Biochemist: The target is a PRC-barrel domain-containing protein from Paenibacillus, possibly just one domain of it: MKLLELIGLPVFDIGTGKQVSKVKDICITPDWKITHLQLVSRVRKQDMLIRWEDVTACGDDAVMITSGEAVQMKESASLERAFLSGEAALKGLPVMTSEGSQLGWVADVYFQPNMGNQITGLEISDGLLADLLEGRRQIEGMSRLTWGTDVIVVEESGGASAQSN

The starting binder is a nanobody: DVQLQESGGGSVQAGGSLTLSCTASGLELYLSIMGWYRQAPGKERELIATINSSGSTYYKDSVQGRFIITRDNTGDNTKSTVTLQMNRLKPEDTAVYYCNTVNVSLDEETWGQGTRVTVSS

Here is the predicted structure of the unmutated complex.
């Protein structure tokens, strides 16, 4: 799955079938681990969060959680990095090789919802026309990537590959 | 609707302890996150601690390790009591403390009347 597929999905309590919220954003550590889903709240400036371990399934139409009881409320400043928001937001961040060549921009992020919290790769856009003609590039594995404030740095020599989606 | 009843507070010397209590009454309290805000004179109201129905907590850094939030729910989910145990109090902790509830599903909140806490040096 890709993280953009989760954005805006309804969140249901699996025990009651009650809708709790919708997915607003995904919280990620600098070492490429998903920690929380951020939930929509219209009346509060604090973040409404569900821990990744409380997510039981990510489907095409919904995210299922263990219980609405597991939702937490925290100050926004307690979260460092996310997929869509913040100064170092992952989506749209430029991707550069360690030699100074730009590979493109982060279009999306790969993960496996049944395989723990590790991010498995990046989808790279090189503009609309290049994407249509050749597809988007994929970077598999996170070990040679550094998530900087302004750019993602890829160490060369076997760290990057291109694939059509 | 959720009804809140606050108790506790008062004056204490620096290094002392106080306990605040808040009882929420209503429907679907298992979907409610409860917590405490405080407002010192001339300052904005700030969130200091939260606890959800499953017992997961959050603390602001300035109170971490000194304040303990706990929650007790009735089996029918019509009442929840949250307790804020405040230890090693400092003059900077002087404020009006407000109990708060948020229903996650309805995106609605309820505020307590406020409880004054004064810490003298």
């Amino acid at each position: 799955m890709k993280l953009l597929e989760l954005i805006g999905l309804p969140v249901f309590d699996i025990g009651t079938g009650k809708q709790v919220s919708k997915v607003k954003d995904i919280c990620i550590t600098p070492d490429w681990k998903i920690t929380h889903l951020q939930l929509v709240s219209r009346v509060r400036k604090q973040d409404m969060l569900i821990r990744w371990e409380d997510v039981t399934a990510c489907g095409d139409d919904a995210v299922m959680i263990t219980s609405g009881e597991a939702v937490q409320m925290k100050e926004s400043a307690s979260l460092e990095r996310a997929f869509l928001s913040g100064e170092a937001a992952l989506k749209g961040l430029p991707v550069m090789t360690s030699e100074g060549s730009q590979l493109g921009w982060v279009a999306d992020v790969y993960f496996q919802p049944n395989m723990g919290n590790q991010i498995t790769g990046l989808e790279i856009s090189d503009g609309l026309l290049a994407d249509l003609l050749e597809g988007r590039r994929q970077i598999e594995g996170m070990s040679r990537l550094t998530w900087g404030t302004d750019v993602i740095v890829v160490e060369e020599s076997g760290g990057a590959s291109a694939q059509s989606n | 609707d959720v009804q809140l009843q606050e108790s506790g507070g008062g004056s204490v010397q620096a290094g002392g302890s106080l306990t605040l209590s808040c009882t929420a009454s209503g429907l679907e309290l298992y979907l409610s996150i409860m917590g405490w805000y405080r407002q010192a004179p001339g300052k904005e109201r700030e969130l200091i601690a939260t606890i959800n129905s499953s017992g997961s907590t959050y603390y602001k850094d300035s109170v971490q390790g000194r304040f303990i939030i706990t929650r007790d729910n009735t089996g029918d989910n019509t009442k929840s009591t949250v307790t804020l145990q405040m230890n090693r109090l400092k003059p900077e902790d002087t404020a009006v403390y407000y109990c708060n509830t948020v229903n996650v599903s309805l995106d609605e909140e309820t505020w307590g009347q406020g409880t004054r806490v004064t810490v003298s040096s």

How does it sit?

Structural biologist: All three CDRs take part, and I number each chain sequentially. CDR2 follows the target from helical Glu69 to strand residue Glu75, with binder Thr50 and Asn52 hydrogen bonding to its backbone. Binder Ile33, Val102 and Val104 cover a nonpolar patch formed by target Val20, Met48, Val71 and Met73. CDR1 reaches target Lys18, while acidic CDR3 residues meet the target's Ser41 to Arg44 loop. All structures and binding changes here are computed predictions, unconfirmed by measurement.

Biochemist: What does p.Asn52Val/p.Tyr58Met do in CDR2?

Structural biologist: Predicted binding is far weaker, and the starting design stays. Binder Asn52 bonds to the backbone of target Glu69, Ala70 and Val71, while binder Tyr58 rests on target Lys74 and Glu75. The variant has no reliable pose. Valine's side chain cannot hydrogen bond and methionine lacks a flat ring, so either loss could matter.

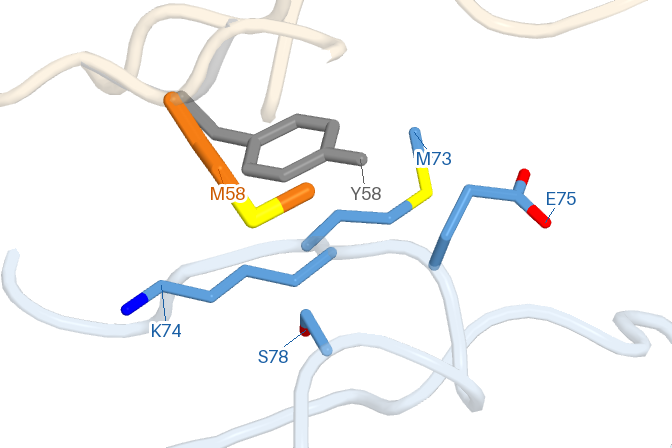
The p.Tyr58Met substitution, overlaid on the earlier pose near target Lys74 and Glu75, with the old side chain gray, the new orange and target residues blue. Each close-up shows one of several predicted models, with close polar atoms joined by dashes; the description keeps to bonds found in a majority of the models.

Biochemist: And p.Leu31Ala, in CDR1?

Structural biologist: Predicted affinity rises, making this the running best. Leucine touches target Lys18 and Gly68, whereas alanine keeps only Gly68. Neighboring binder Tyr30 now lies against target Lys18 and Asp13 and hydrogen bonds to the latter, although binder Ser105 loses its bond to the target Gln19 backbone. The smaller side chain probably makes room for the tyrosine.

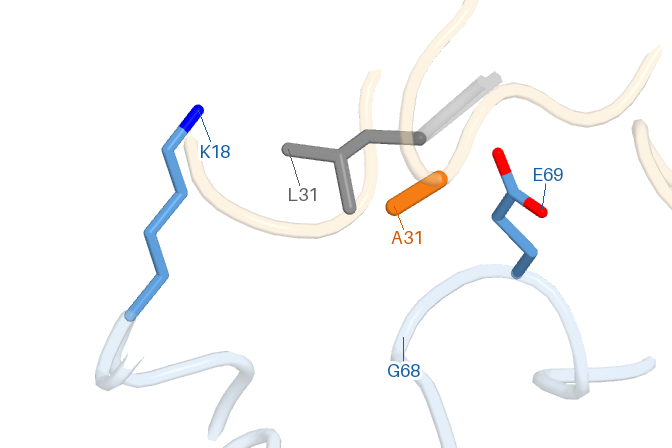
The p.Leu31Ala substitution beside target Lys18, Gly68 and Glu69.

Biochemist: How does p.Tyr30Met/p.Thr50Met/p.Ser53Lys fare, across CDR1 and CDR2?

Structural biologist: It ranks far worse. In the running best, binder Tyr30 bonds to target Asp13 and the Gly68 backbone, binder Thr50 bonds to the target Met73 backbone, and binder Ser53 only grazes target Glu69. No dependable pose emerges for the variant. The methionines remove two bonding hydroxyls, a plausible cost, though the lysine may contribute.

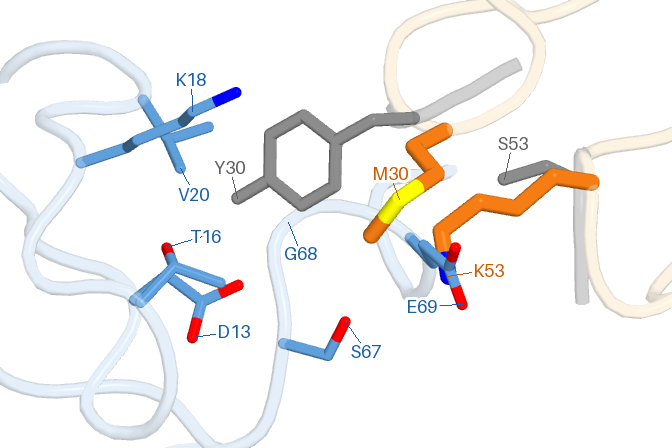
The p.Tyr30Met/p.Ser53Lys substitutions on the earlier pose, near target Asp13, Lys18 and Glu69.

Biochemist: What about p.Asn52Ser/p.Ser53Tyr, side by side in CDR2?

Structural biologist: The calculation strongly disfavors it, and the binder's placement becomes uncertain. Serine is polar but may be too short to reproduce binder Asn52's bonds to the backbone of target Glu69 and Val71. Tyrosine also adds bulk where serine scarcely meets target Glu69.

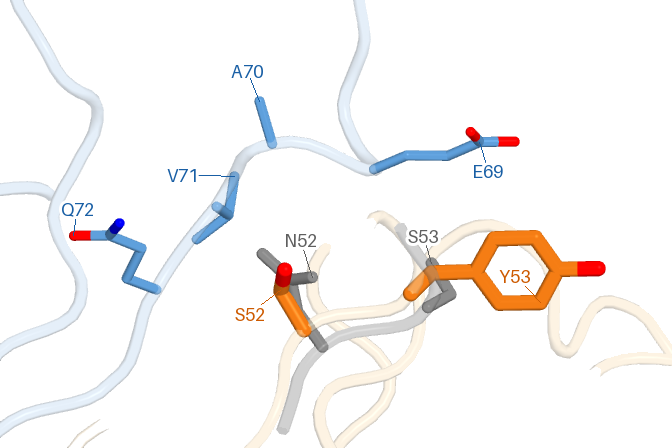
The p.Asn52Ser/p.Ser53Tyr substitutions with target Glu69 through Gln72.

Biochemist: And p.Thr50His/p.Tyr58Arg, also in CDR2?

Structural biologist: Predicted affinity falls sharply, with no trustworthy pose. Histidine may be too large for binder Thr50's place against target Met73. Arginine could in principle pair with target Glu75, but it also brings positive charge toward target Lys74, where tyrosine offers a neutral ring.

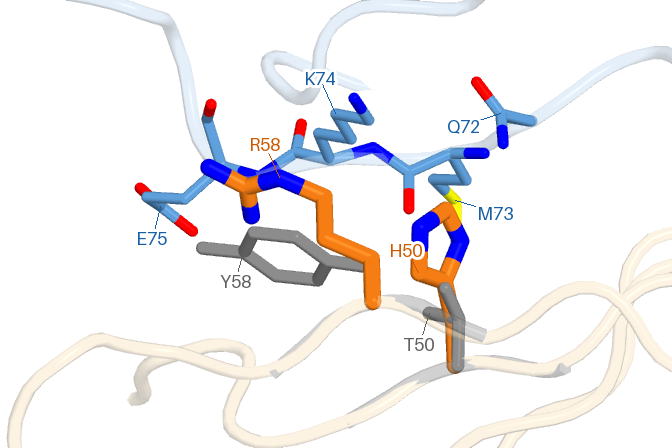
The p.Thr50His/p.Tyr58Arg substitutions on the earlier pose, beside target Gln72 through Glu75.

Biochemist: What comes of p.Ser53Gly/p.Ser54Gln, at the CDR2 tip?

Structural biologist: The modelled interface improves, and this becomes the running best. Binder Gly53, like serine, just brushes target Glu69. Binder Gln54 gives up serine's bond to the Glu69 backbone but lies across both target Glu69 and Ala70. Broader coverage of the helix or glycine's freedom to turn could explain the gain.

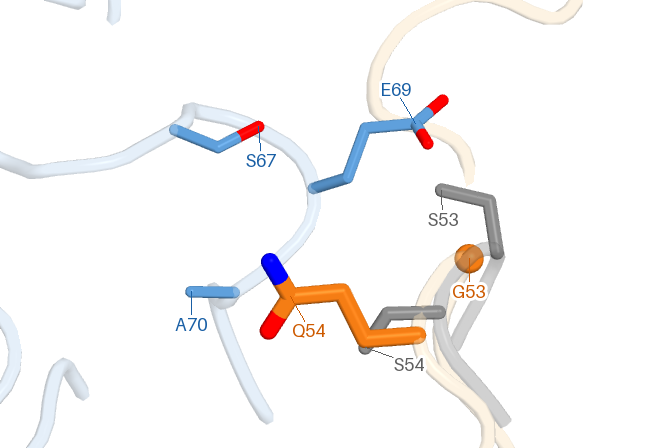
The p.Ser53Gly/p.Ser54Gln substitutions near target Ser67, Glu69 and Ala70.

Biochemist: Take p.Tyr30Trp/p.Ile33Asp/p.Val104Ile, in CDR1 and CDR3.

Structural biologist: Predicted binding is much weaker. Binder Ile33 normally covers target Val71, Gln72 and Met73, with binder Val104 against target Met48 and Val71, but this variant cannot be placed reliably. Burying aspartate on that greasy surface is probably costly. Tryptophan also lacks the hydroxyl binder Tyr30 offers target Asp13, and isoleucine adds bulk, so the blame stays unassigned.

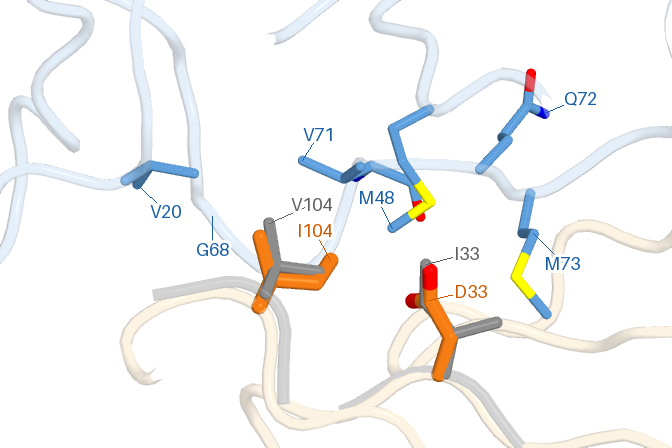
The p.Ile33Asp/p.Val104Ile substitutions on the earlier pose, near target Met48, Val71 and Met73.

Biochemist: What does p.Ile33Tyr do alone in CDR1?

Structural biologist: It ranks far worse. Tyrosine keeps target Met73 and reaches Met48, but leaves Val71 and Gln72. Binder Ser56 also loses target Gln72, and binder Val102 loses target Met73. New contacts, including a salt bridge from binder Lys60 to target Glu75, do not compensate. I infer that the ring fits this spot less well than compact, branched isoleucine.

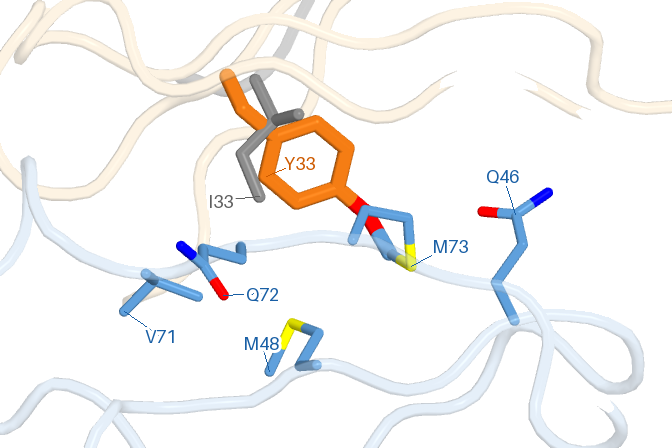
The p.Ile33Tyr substitution among target Met48, Val71, Gln72 and Met73.

Biochemist: How about p.Glu28Asp/p.Ser32Thr in CDR1, together with p.Glu108Asn in CDR3?

Structural biologist: The calculation favors the trio, which becomes the running best. Binder Glu28 has no steady partner by this stage, whereas the shorter aspartate forms a salt bridge with target Lys18. Binder Thr32 gains a faint touch on target Glu69, and Asn108 drops glutamate's marginal contact with target Val43. Framework Glu44 and Lys60 pair with target Lys45 and Glu75, respectively, while binder Tyr37 and Val102 release target Arg44. Better charge pairing may be responsible, but no substitution is isolated.

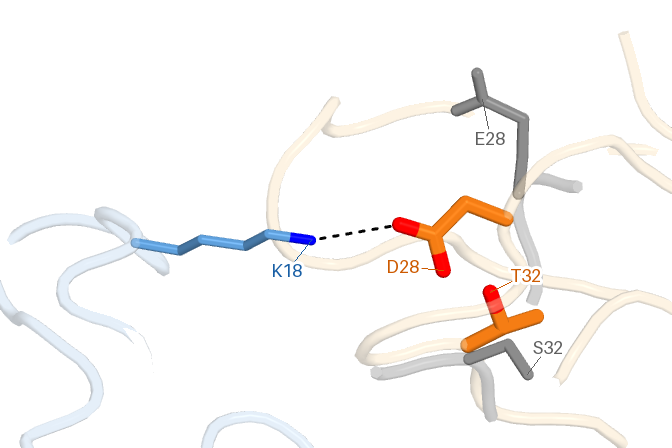
The p.Glu28Asp/p.Ser32Thr substitutions, shown with target Lys18.

Biochemist: And p.Gly53Lys/p.Tyr58Arg in CDR2?

Structural biologist: The modelled interface deteriorates badly, leaving no credible pose. Binder Gly53 sits near target Glu69 and binder Tyr58 on target Glu75, so positive charges might seem attractive. Yet lysine may strain the turn, and arginine sacrifices the ring lying on target Lys74 and Glu75.

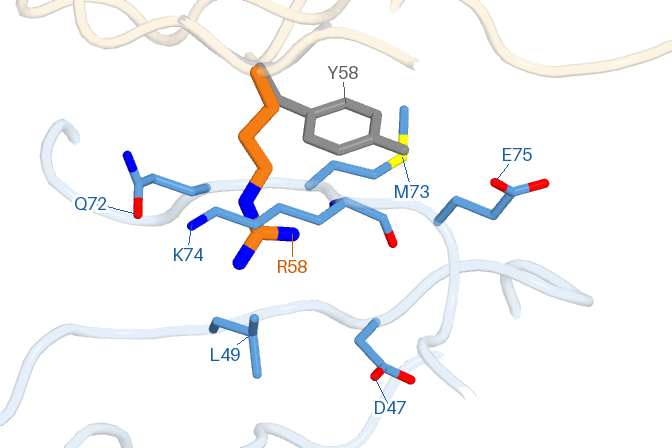
The p.Tyr58Arg substitution on the earlier pose, by target Lys74 and Glu75.

Biochemist: What happens with p.Ala31Trp/p.Gln54Phe, in CDR1 and CDR2?

Structural biologist: Predicted affinity falls. Alanine touches target Gly68 and bonds through its backbone to Glu69. Tryptophan loses that bond and spreads onto target Asp13, Lys18, Gln19 and Val20, while phenylalanine adds target Ser67 to glutamine's contacts. Meanwhile binder Tyr30 loses target Asp13 and Lys18. Tryptophan seems to take the tyrosine's place, so more contact need not help.

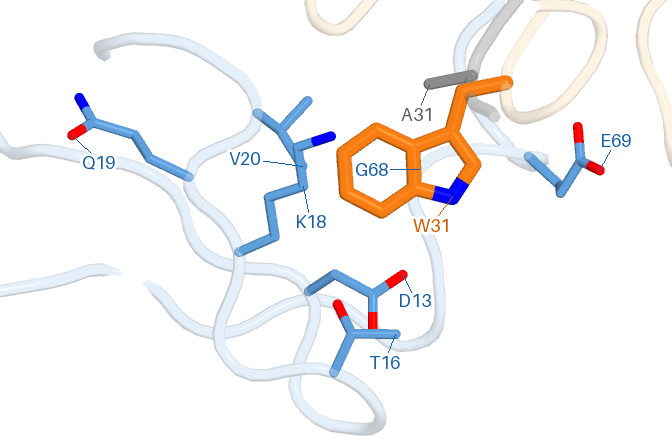
The p.Ala31Trp substitution amid target Asp13, Lys18, Val20 and Gly68.

Biochemist: What of p.Ile33Phe/p.Asn52Arg/p.Tyr58Phe, in the same two loops?

Structural biologist: It is heavily disfavored by the calculation and finds no settled pose. Phenylalanine at binder position 33 may crowd target Val71 through Met73, and arginine is probably too long to copy binder Asn52's backbone bonds. Position 58 loses only a hydroxyl, whose importance cannot be judged in this company.

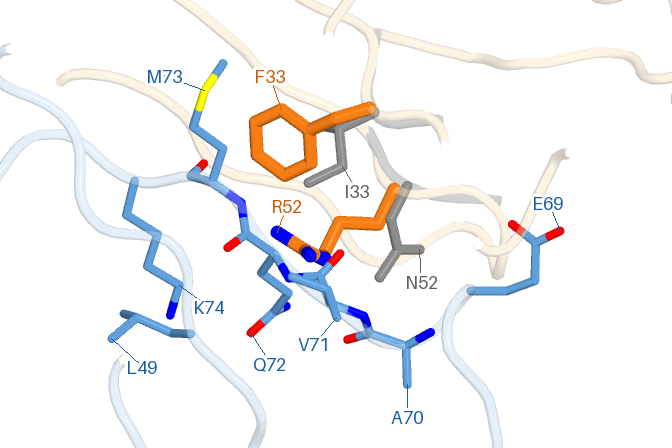
The p.Ile33Phe/p.Asn52Arg substitutions on the earlier pose, along target Glu69 through Met73.

Biochemist: And p.Ala31Gln in CDR1 with p.Tyr58Asp in CDR2?

Structural biologist: Predicted binding weakens greatly. Binder Gln31 keeps target Gly68 but loses the backbone bond to Glu69, and binder Tyr30 again leaves target Asp13 and Lys18, now for Thr16 and Glu69. Binder Asp58 retains target Lys74 but loses Glu75, which may repel it. Both sites could contribute.

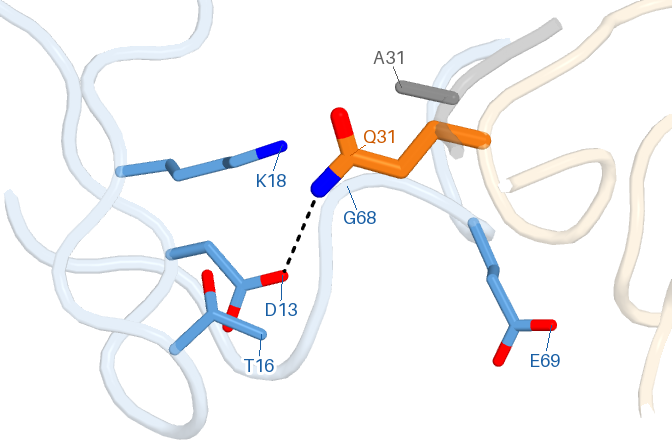
The p.Ala31Gln substitution near target Asp13, Lys18, Gly68 and Glu69.

Biochemist: Where does p.Gly53His/p.Ser56Val, in CDR2, rank?

Structural biologist: Far below the running best. Histidine gains a hydrogen bond to target Glu69, which glycine hardly reaches, and valine keeps serine's contact with target Gln72. However, binder Ala31 and Ser105 lose their bonds to target Glu69 and Gln19, and binder Tyr30 no longer rests on target Asp13. The binder may shift, though these contacts do not fully explain so large a drop.

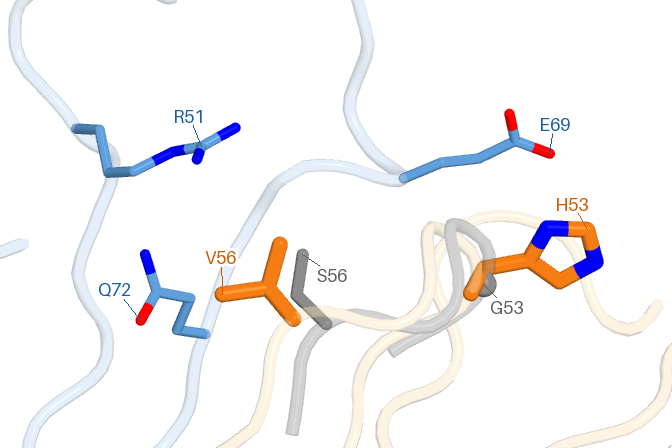
The p.Gly53His/p.Ser56Val substitutions with target Arg51, Glu69 and Gln72.

Biochemist: How does p.Thr50Ser/p.Asn52Ile/p.Val102Leu do, across CDR2 and CDR3?

Structural biologist: Predicted affinity drops steeply, and the pose is unresolved. Isoleucine cannot supply binder Asn52's side-chain hydrogen bonds. Serine removes a methyl beside target Met73, and leucine enlarges binder Val102 where it meets target Val43, Met48 and Met73. I suspect the missing amide, without being able to separate the three.

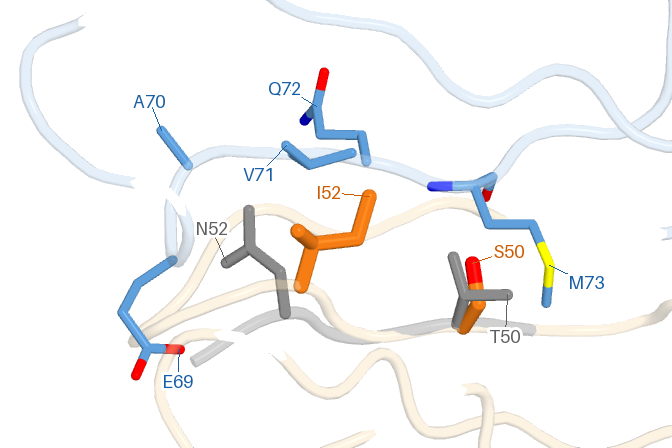
The p.Thr50Ser/p.Asn52Ile substitutions on the earlier pose, along target Glu69 through Met73.

Biochemist: And p.Leu106Lys, in CDR3?

Structural biologist: Predicted binding is essentially unchanged, so the running best stays. Leucine only skims target Arg42, and lysine finds no lasting partner. Binder Ser105 trades its bond to the target Gln19 backbone for contact with Val20. Position 106 probably faces mostly solvent.

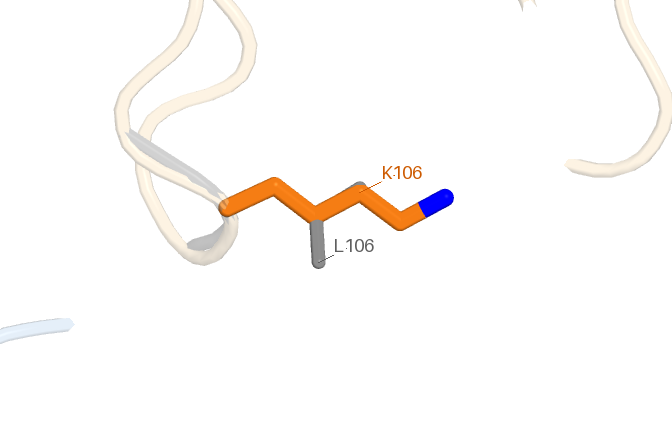
The p.Leu106Lys substitution, with no target residue close enough to draw.

Biochemist: Which design comes out best overall?

Structural biologist: The one carrying p.Glu28Asp/p.Leu31Ala/p.Ser32Thr/p.Ser53Gly/p.Ser54Gln/p.Glu108Asn. It ranks far better than the start, and its interface is predicted with confidence: DVQLQESGGGSVQAGGSLTLSCTASGLDLYATIMGWYRQAPGKERELIATINGQGSTYYKDSVQGRFIITRDNTGDNTKSTVTLQMNRLKPEDTAVYYCNTVNVSLDNETWGQGTRVTVSS

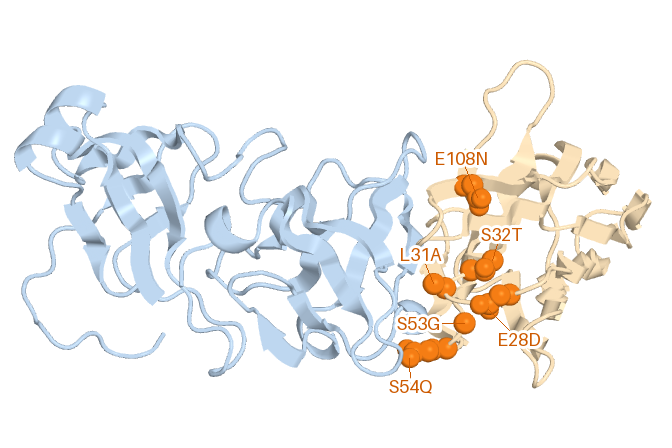
The whole final complex, with the target pale blue, the binder pale orange and side chains differing from the start as orange spheres.

Biochemist: So what does this target want from a binder?

Structural biologist: The predictions favor compact nonpolar side chains at binder positions 33, 102 and 104 over the target's valine and methionine patch. Alongside them, they favor Thr50 and Asn52 bonding to the target backbone, and Tyr58 lying on target Lys74 and Glu75. Every variant replacing one of those three ranks far worse, though always with other substitutions present.

In CDR1, they favor a small residue at 31, apparently letting Tyr30 reach target Asp13, and at the CDR2 tip they favor Gly53 with Gln54. Around the rim, the best model pairs binder Asp28, Glu44, Lys60 and Asp107 with target Lys18, Lys45, Glu75 and Arg42, respectively, while position 106 tolerates lysine.

The clearest thing to avoid is tyrosine at 33. On evidence from combined substitutions, the predictions also discourage other rings or a charge there, bulk at 31 or 53, charge at 58, and losing the amide at 52.